The target is a SAM-dependent methyltransferase from the Bacillus cereus group. Its binding site comprises an exposed strand edge (His21 to Gly25), an adjacent helix, and nearby loops. All structures and binding outcomes described here are computed, not measured.

Target sequence: MFEEGVRAAEICYEFLKQEGHMRCGVPDAFFRDEAYQNVVQIGGPGPKDHPAASHKIVHTYKTITKMFETAGFEVVLLEYCDENGQFYYNEWDANDGVIFRSKRYDSRNKGDKLGFPSLIVDAIKR

Starting design, an 88-residue minibinder: MSDDREKRIRKILILALAFFFGLADFDEISADDDPPEKIDSITIELDFDENGLRVTVSIRLDDGSVYRYSAPLSEFEERLREAFEEAQ

Predicted structure:
Amino acid sequence: MFEEGVRAAEICYEFLKQEGHMRCGVPDAFFRDEAYQNVVQIGGPGPKDHPAASHKIVHTYKTITKMFETAGFEVVLLEYCDENGQFYYNEWDANDGVIFRSKRYDSRNKGDKLGFPSLIVDAIKR
Amino acid sequence: MSDDREKRIRKILILALAFFFGLADFDEISADDDPPEKIDSITIELDFDENGLRVTVSIRLDDGSVYRYSAPLSEFEERLREAFEEAQ
């Protein structure tokens, strides 16, 4: 859940050096494609194990930012969809970590339509 | 002795993956040690295809060392437990 995500981010924050960072590429809940969203929801546990991982949370730029900021990070958005499904991206240095399911590296994202975008952020420990 | 760094890295991998999946049960990890070096960066990618979700985590240390772990989500808990046991 959100609190568990914050706790995990807080521990990562503790282990990172000053000016260290996390780069996260995750499925984007705002990407408007039915097949895409079905795949990310199928990745949950099998027949409901009740208290098991609640995989109901597919992040948006808002939820992942809130989680990392709550844990003390400064967040930079690299690739994301807004609430209307409009996609935005920034240049990012691959030497800081490569996200392959991205506008930059996945060939299916090179045409007029994105095939496999990710929500990509850096969470920076200042 | 020389394995303390790897035990910390495994704890971080578990916690980063708990972050992706909202797993509730990782309260047992403590950061009360003060090791001399820290992690430079962590890269986490949740990748998906027709076979389902795969998690890849890469950890880069100050000395340039890189540790990488990748597993299908459906096998994640078993593989993490095995990685803990192997690093002891």

The binder's first strand pairs with the target's strand edge, while its first helix lies against target residues including Ile11 and Phe15. Each design replaces binder residues in the best design so far, initially the starting sequence.

## Design 1: Leu53→Ala

Leu53, in the binder's second strand, packs against target Gly43. Leu53→Ala has a neutral influence on predicted binding and is not kept. Alanine makes no lasting target contact, suggesting that the original one contributes little.

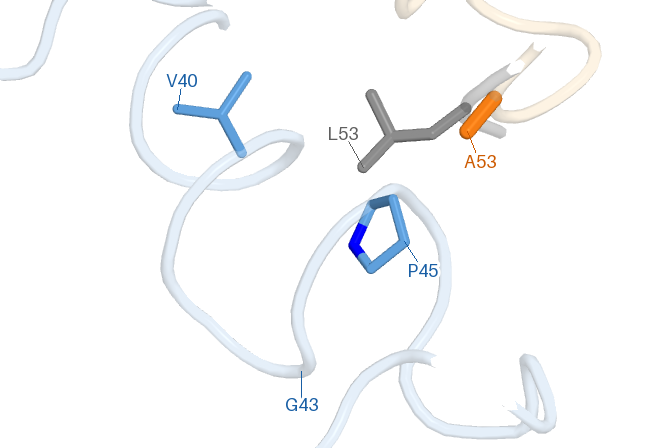
Leu53→Ala near target Val40, Gly43 and Pro45, with the old side chain gray, the new one orange and target residues blue. These views use one predicted model apiece and draw its polar contacts as dashes; the text counts only contacts that most of the models share.

## Design 2: Glu37→Gly/Asp47→Glu

Binder loop residue Glu37 has no persistent target contact; Asp47, in the first strand, forms a salt bridge with target Arg101. With Glu37→Gly/Asp47→Glu, predicted association is on par with the starting design, which is retained. Gly37 grazes target Glu14, Phe15 and Lys17. Glu47 still packs against Arg101 but loses the bridge, at no evident cost to this pair.

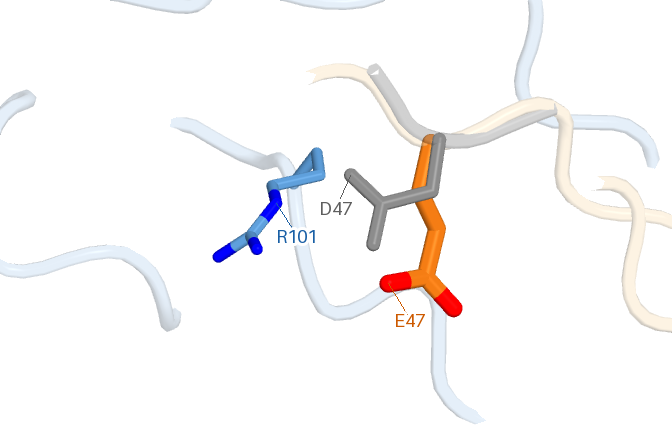
Asp47→Glu beside target Arg101.

## Design 3: Leu73→Tyr

Leu73, in the binder's second helix, only brushes target Gly43 and Gly44. Leu73→Tyr keeps predicted affinity at baseline and is set aside. The ring rests against target Pro45, a common aromatic–proline pairing that brings no apparent gain here.

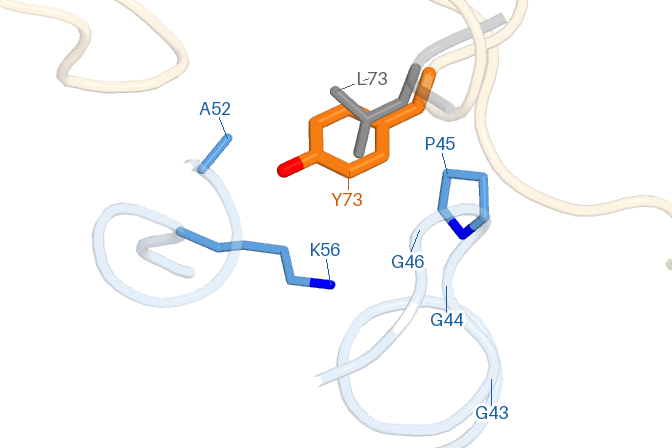
Leu73→Tyr near target Gly43, Gly44, Pro45 and Lys56.

## Design 4: Ala24→Asp/Lys38→Ala

In the binder's long loop, Ala24 lightly touches target Glu4, and Lys38 packs against target Lys17. The Ala24→Asp/Lys38→Ala variant matches the starting design in predicted affinity and is not adopted. Ala38 retains the Lys17 contact, while Asp24 places a negative charge near Glu4. Solvent may screen that repulsion, or the replacements may offset each other.

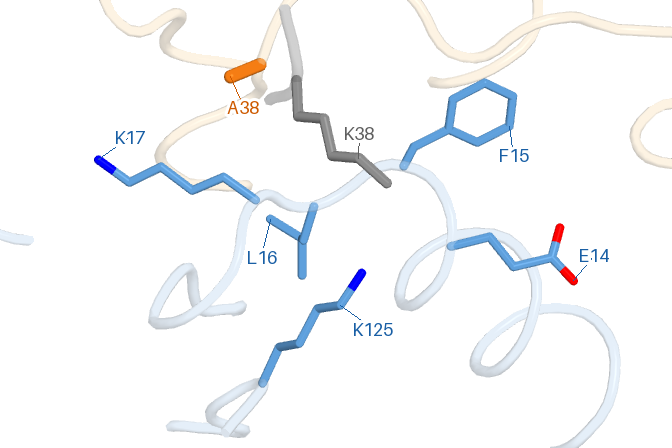
Lys38→Ala near target Phe15, Leu16, Lys17 and Lys125.

## Design 5: Leu15→Trp/Phe19→Gly

In the binder's first helix, Leu15 contacts target Ile11, and Phe19 lies against target Gly5, Cys24, Met67 and Phe68. The computed effect of Leu15→Trp/Phe19→Gly is neutral, and neither is kept. Trp15 merely grazes target Ala8, and Gly19 skims Glu4, Gly5 and Ala8. The contacts do not explain why losing this hydrophobic packing is tolerated.

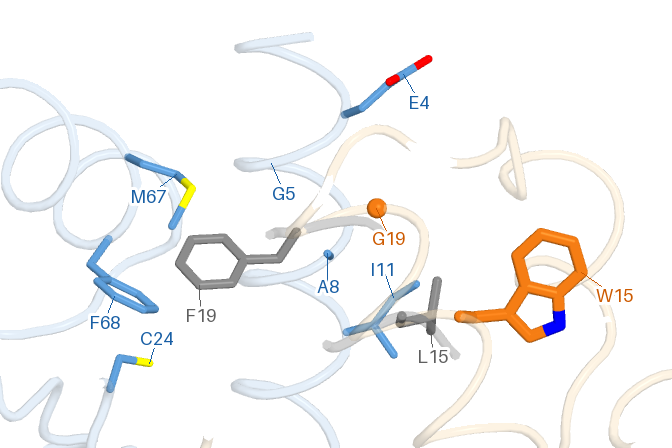
Leu15→Trp/Phe19→Gly near target Gly5, Ala8, Ile11, Met67 and Phe68.

## Design 6: Asp62→Glu

Binder loop residue Asp62 forms a salt bridge with target Lys17. Asp62→Glu neither favors nor disfavors predicted binding, so aspartate stays. Glutamate touches Lys17 without bridging to it; binder Asp40, which also pairs with that lysine, may make the bridge dispensable.

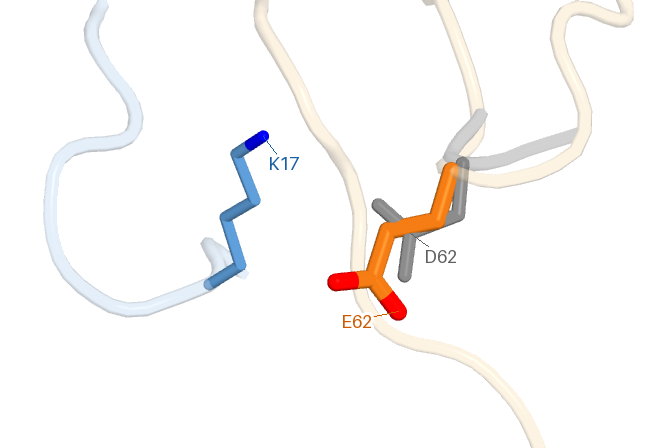
Asp62→Glu beside target Lys17.

## Design 7: Phe21→His/Thr43→Val

Phe21, in the binder's first helix, brushes target Ala53 and His55; Thr43, in the first strand, contacts target Gly97. With Phe21→His/Thr43→Val, predicted association is about level with the starting design, and the pair is dropped. His21 has no regular target contact, and Val43 packs against target Arg23. Valine shares threonine's branched, strand-favoring shape, which probably preserves the backbone pairing.

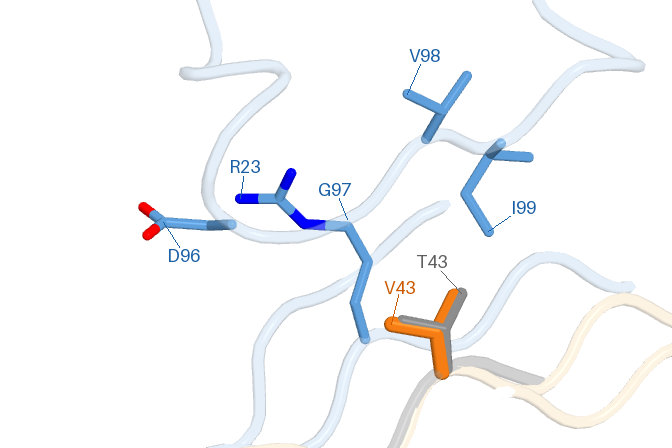
Thr43→Val near target Arg23, Gly97 and Ile99.

## Design 8: Phe19→Met/Phe48→Tyr

Binder Phe19 occupies the target patch around Met67 and Phe68, while Phe48, in the first strand, contacts target Tyr36, Val39, Val40 and Phe116. Phe19→Met/Phe48→Tyr leaves predicted affinity at baseline and is not carried forward. Met19 gives up target Cys24 but adds Ala8, Ala9 and Met22, whereas Tyr48 keeps only Phe116. A gain at one position could be masking a loss at the other.

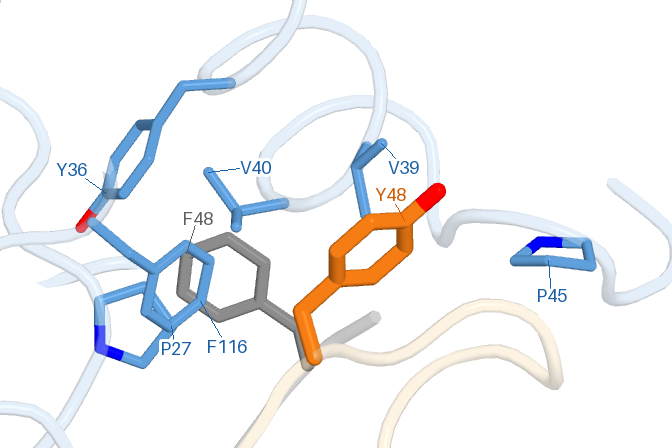
Phe48→Tyr near target Tyr36, Val39, Val40 and Phe116.

## Design 9: Leu23→Trp/Glu45→Arg

Binder loop residue Leu23 contacts target Ala53. Glu45, in the first strand, packs against target Ile99 and Phe100 and hydrogen-bonds to the backbone of Phe100 and Arg101. The Leu23→Trp/Glu45→Arg variant has lower predicted affinity than the starting design and is discarded.

Trp23 only skims target Glu4 and His55. Arg45 retains the packing but loses the hydrogen bonds, and binder Asp47 loses its bridge to Arg101. Arginine cannot accept hydrogen bonds from backbone amides as a carboxylate can, which is a plausible cause, although tryptophan may contribute.

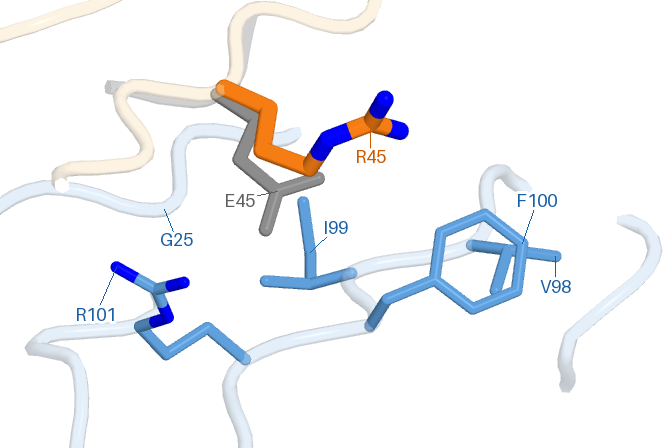
Glu45→Arg near target Ile99, Phe100 and Arg101.

## Design 10: Phe21→Tyr/Ile29→Tyr

Binder Phe21 lightly touches target Ala53 and His55, and loop residue Ile29 grazes target Ile11. The predicted effect of Phe21→Tyr/Ile29→Tyr is neutral, and the pair is not kept. Tyr21 settles against target Lys56 and Tyr29 against Ile11, but these contacts may be too peripheral to matter.

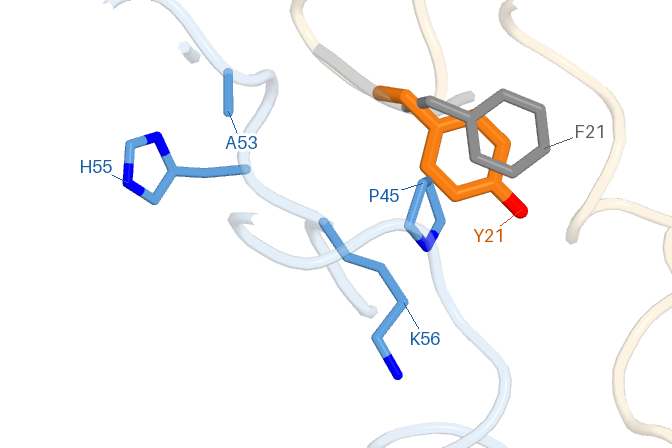
Phe21→Tyr near target Ala53, His55 and Lys56.

## Design 11: Phe19→Met/Pro36→Leu

Binder Phe19 packs against target Gly5, Cys24, Met67 and Phe68; loop residue Pro36 has no sustained target contact. Phe19→Met/Pro36→Leu favors predicted binding, giving a new best design so far.

Met19 contacts target Gly5, Ala9, Met67 and Phe68 and makes a backbone hydrogen bond to His59. Binder Phe20 also reaches target His59, and binder Ala31 reaches target Phe15. Leu36 stays clear of the target. Flexible methionine may seat the helix better, and removing proline may let the loop adjust. Neither can be credited alone, particularly as Met19 gave no net gain alongside Tyr48.

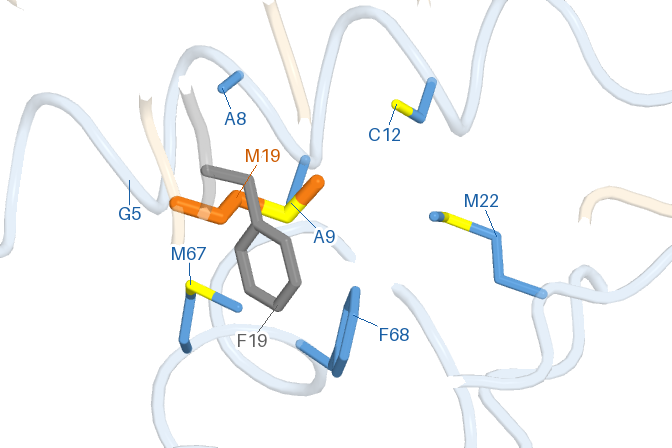
Phe19→Met near target Gly5, Ala9, Met67 and Phe68.

## Design 12: Leu73→Tyr

In the binder now carrying Met19 and Leu36, Leu73 makes no consistent target contact. With Leu73→Tyr, predicted association is favored over design 11, and this becomes the best design so far.

Tyr73 also lacks a consistent contact. Elsewhere, binder Asp34 gains packing against target Phe15 and binder Lys38 against target Leu16, although Lys38 also approaches the like-charged target Lys125. The benefit appears indirect and dependent on context, since the same replacement was neutral in design 3.

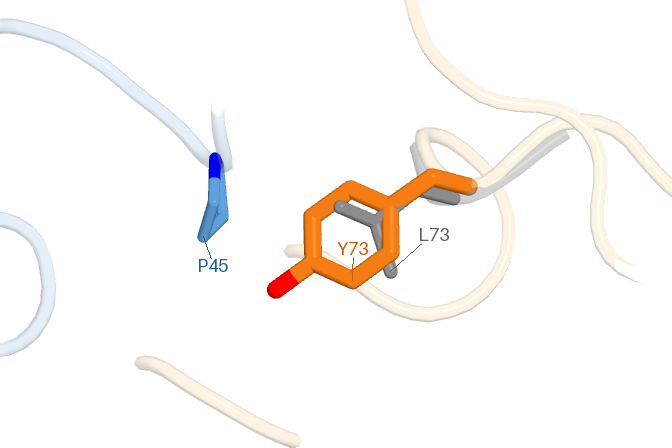
Leu73→Tyr with target Pro45.

## Design 13: Ala31→Thr

Binder loop residue Ala31 rests against target Glu14 and Phe15. Relative to design 12, Ala31→Thr lowers predicted affinity and is rejected. Threonine keeps both contacts, but binder Lys38 moves away from target Leu16 and Lys125. The larger, branched side chain may displace a closely fitting loop.

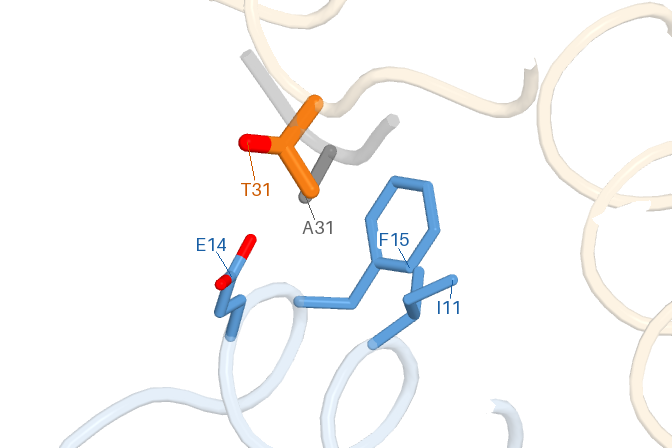
Ala31→Thr near target Ile11, Glu14 and Phe15.

## Design 14: Glu37→Gly

Binder Glu37, now next to Leu36, has no stable target contact. The Glu37→Gly variant shows a large drop in predicted affinity relative to design 12 and is discarded.

Gly37 skims target Glu14 through Lys17, and binder Ile42 gains target Cys12. However, binder Leu15 loses target Ala8 and Cys12, and Met19 loses its hydrogen bond to target His59. Glycine may loosen the loop enough to unseat the helix. It was tolerated in design 2, perhaps because Pro36 still restrained the loop.

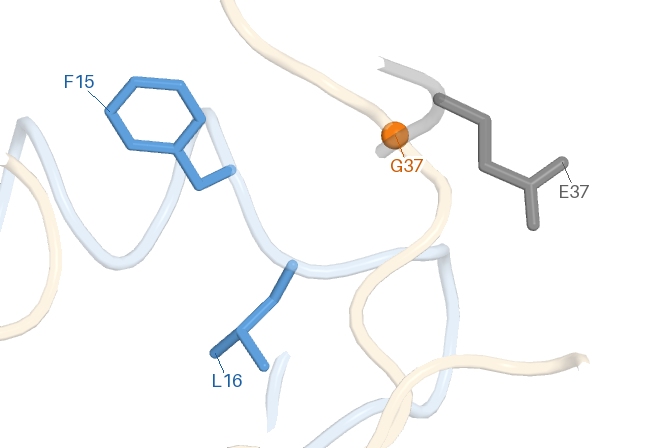
Glu37→Gly near target Phe15 and Leu16, with the old binder superimposed on the new pose.

## Design 15: Glu50→Pro

Glu50, in the loop after the binder's first strand, has no lasting target contact. The computed effect of Glu50→Pro is neutral, so design 12 stands. Proline just reaches target Pro45, and this turn seems to accommodate its rigid backbone.

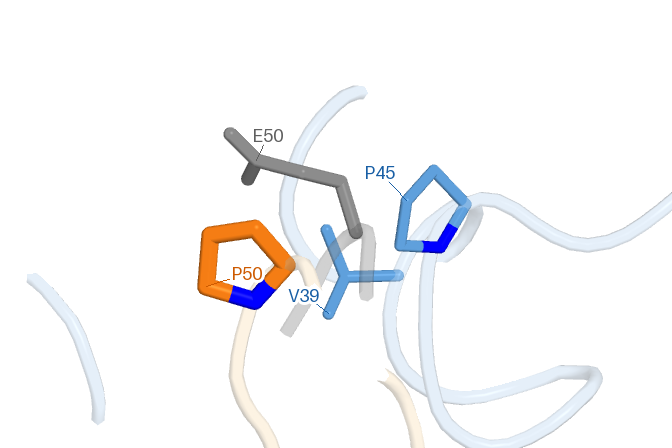
Glu50→Pro near target Val39 and Pro45.

## Design 16: Arg8→Val

Arg8, in the binder's first helix, now only brushes target Phe15. Arg8→Val disfavors predicted binding and is not kept. Valine packs against Phe15 and binder Phe20 gains target Phe68, but binder Lys38 withdraws from target Leu16, Lys17 and Lys125. The loosened loop contacts, or valine's weak helix preference, may outweigh the added packing.

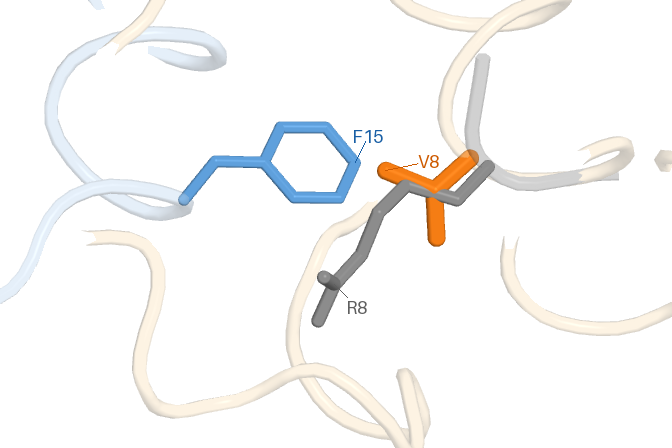
Arg8→Val beside target Phe15.

## Design 17: Glu37→Gly/Leu46→Ile

Binder Glu37 is clear of the target, while Leu46, in the first strand, hydrogen-bonds through its backbone to target Gly25 and packs against Val26 and Pro27. With Glu37→Gly/Leu46→Ile, predicted association is strongly disfavored relative to design 12, and both are dropped.

Ile46 preserves leucine's contacts, and Gly37 makes no steady ones. Binder Ile42 gains target Cys12, but binder Phe26 loses target Glu4 and binder Arg60 loses its salt bridge to target Asp96. Gly37 alone caused a large predicted loss, so isoleucine need not be responsible.

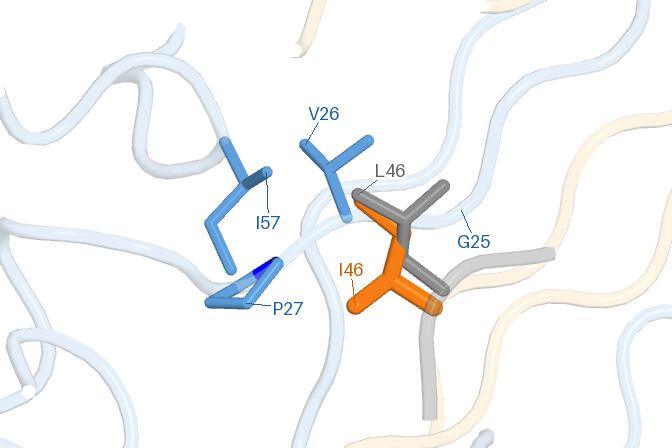
Leu46→Ile near target Gly25, Val26 and Pro27.

## Design 18: Asp47→Glu/Phe48→Arg

Binder Asp47 bridges to target Arg101. Phe48 packs against target Pro27, Tyr36, Val39 and Val40 and makes a backbone hydrogen bond to Arg101. Asp47→Glu/Phe48→Arg sharply lowers predicted affinity from the design 12 baseline and is rejected.

Glu47 keeps the salt bridge, but Arg48 contacts only target Val39 and Phe116 and loses the hydrogen bond. Binder Leu15, Phe20 and Phe26 also lose packing. A charge in this hydrophobic patch is the likelier cause, since Glu47 and the uncharged Tyr48 each appeared in neutral pairs, though neither replacement here is isolated.

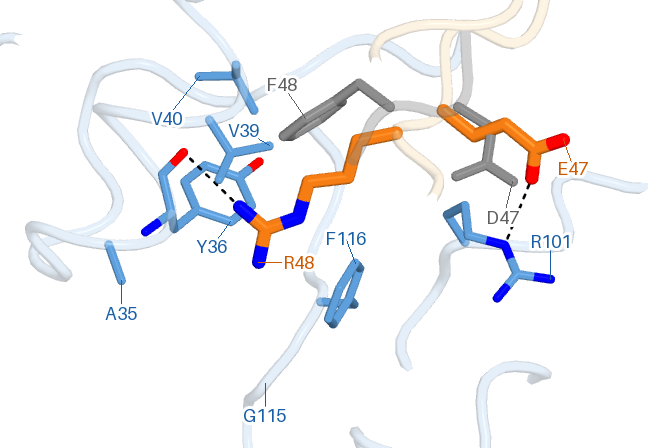
Asp47→Glu/Phe48→Arg near target Tyr36, Val39, Val40, Arg101 and Phe116.

## Design 19: Phe26→Leu/Glu37→Gly

Binder loop residue Phe26 covers target Glu4, Arg7, Ala8 and Ile11, while Glu37 has no persistent contact. The Phe26→Leu/Glu37→Gly variant has much lower predicted affinity than design 12 and is discarded.

Leu26 keeps only Glu4 and Ala8, and binder Tyr73 reaches target Lys56. Otherwise the changes echo design 14, including the lost Leu15 packing and Met19 hydrogen bond. Glycine could therefore explain the decline, leaving the cost of the smaller Leu26 unresolved.

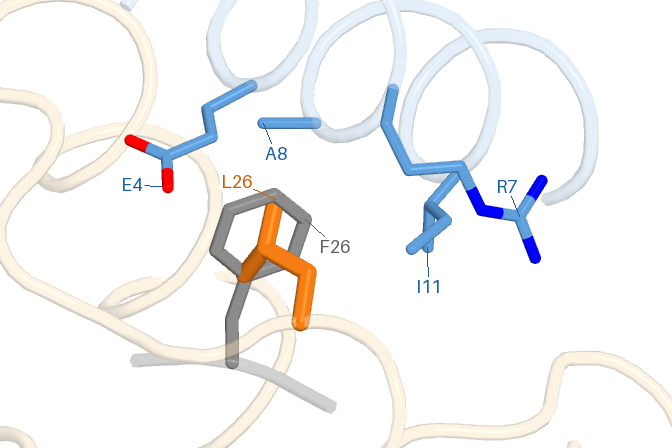
Phe26→Leu near target Glu4, Arg7, Ala8 and Ile11.

## Final design and requirements of the target

The overall best is design 12, carrying Phe19→Met/Pro36→Leu/Leu73→Tyr. It is predicted to bind far better than the starting design, with a confidently modelled interface.

Final sequence: MSDDREKRIRKILILALAMFFGLADFDEISADDDPLEKIDSITIELDFDENGLRVTVSIRLDDGSVYRYSAPYSEFEERLREAFEEAQ

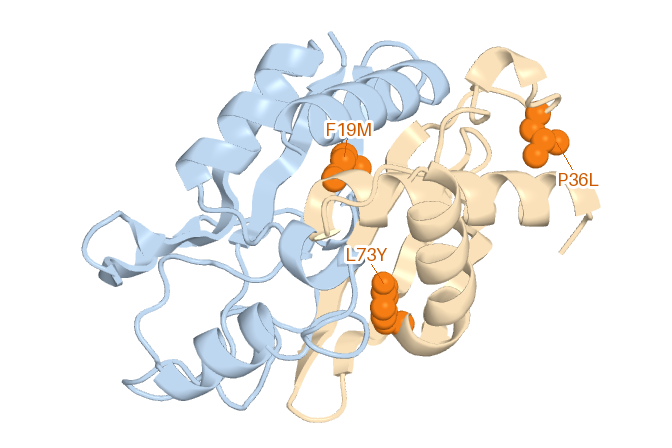
The final complex, with the target pale blue, the binder pale orange and side chains that differ from the start as orange spheres.

The predictions favor a binder strand, residues 40 to 46, whose backbone pairs with target His21, Arg23 and Gly25, with hydrophobic Ile42, Ile44 and Leu46 packed alongside. Beyond it, they favor an aromatic residue at binder position 48 against target Pro27, Tyr36, Val39 and Val40, and a carboxylate at 45 for the target backbone at Phe100 and Arg101. Binder Asp47 and Asp62 complement target Arg101 and Lys17, though their salt bridges appear individually dispensable.

On the helical side, the best model uses nonpolar binder Leu15, Met19, Phe20 and Phe26 to cover the target's first helix and the patch around Ile64, Met67 and Phe68. The predictions favor a small residue at binder position 31, against target Phe15, and retaining Arg8. They also favor Leu36 with Met19, and Tyr73 in that background, although neither Leu36 nor Tyr73 steadily contacts the target.

In that same background they disfavor glycine at binder position 37, threonine at 31 and valine at 8. Arginine at 45 or 48 also seems best avoided, though the evidence comes from paired replacements.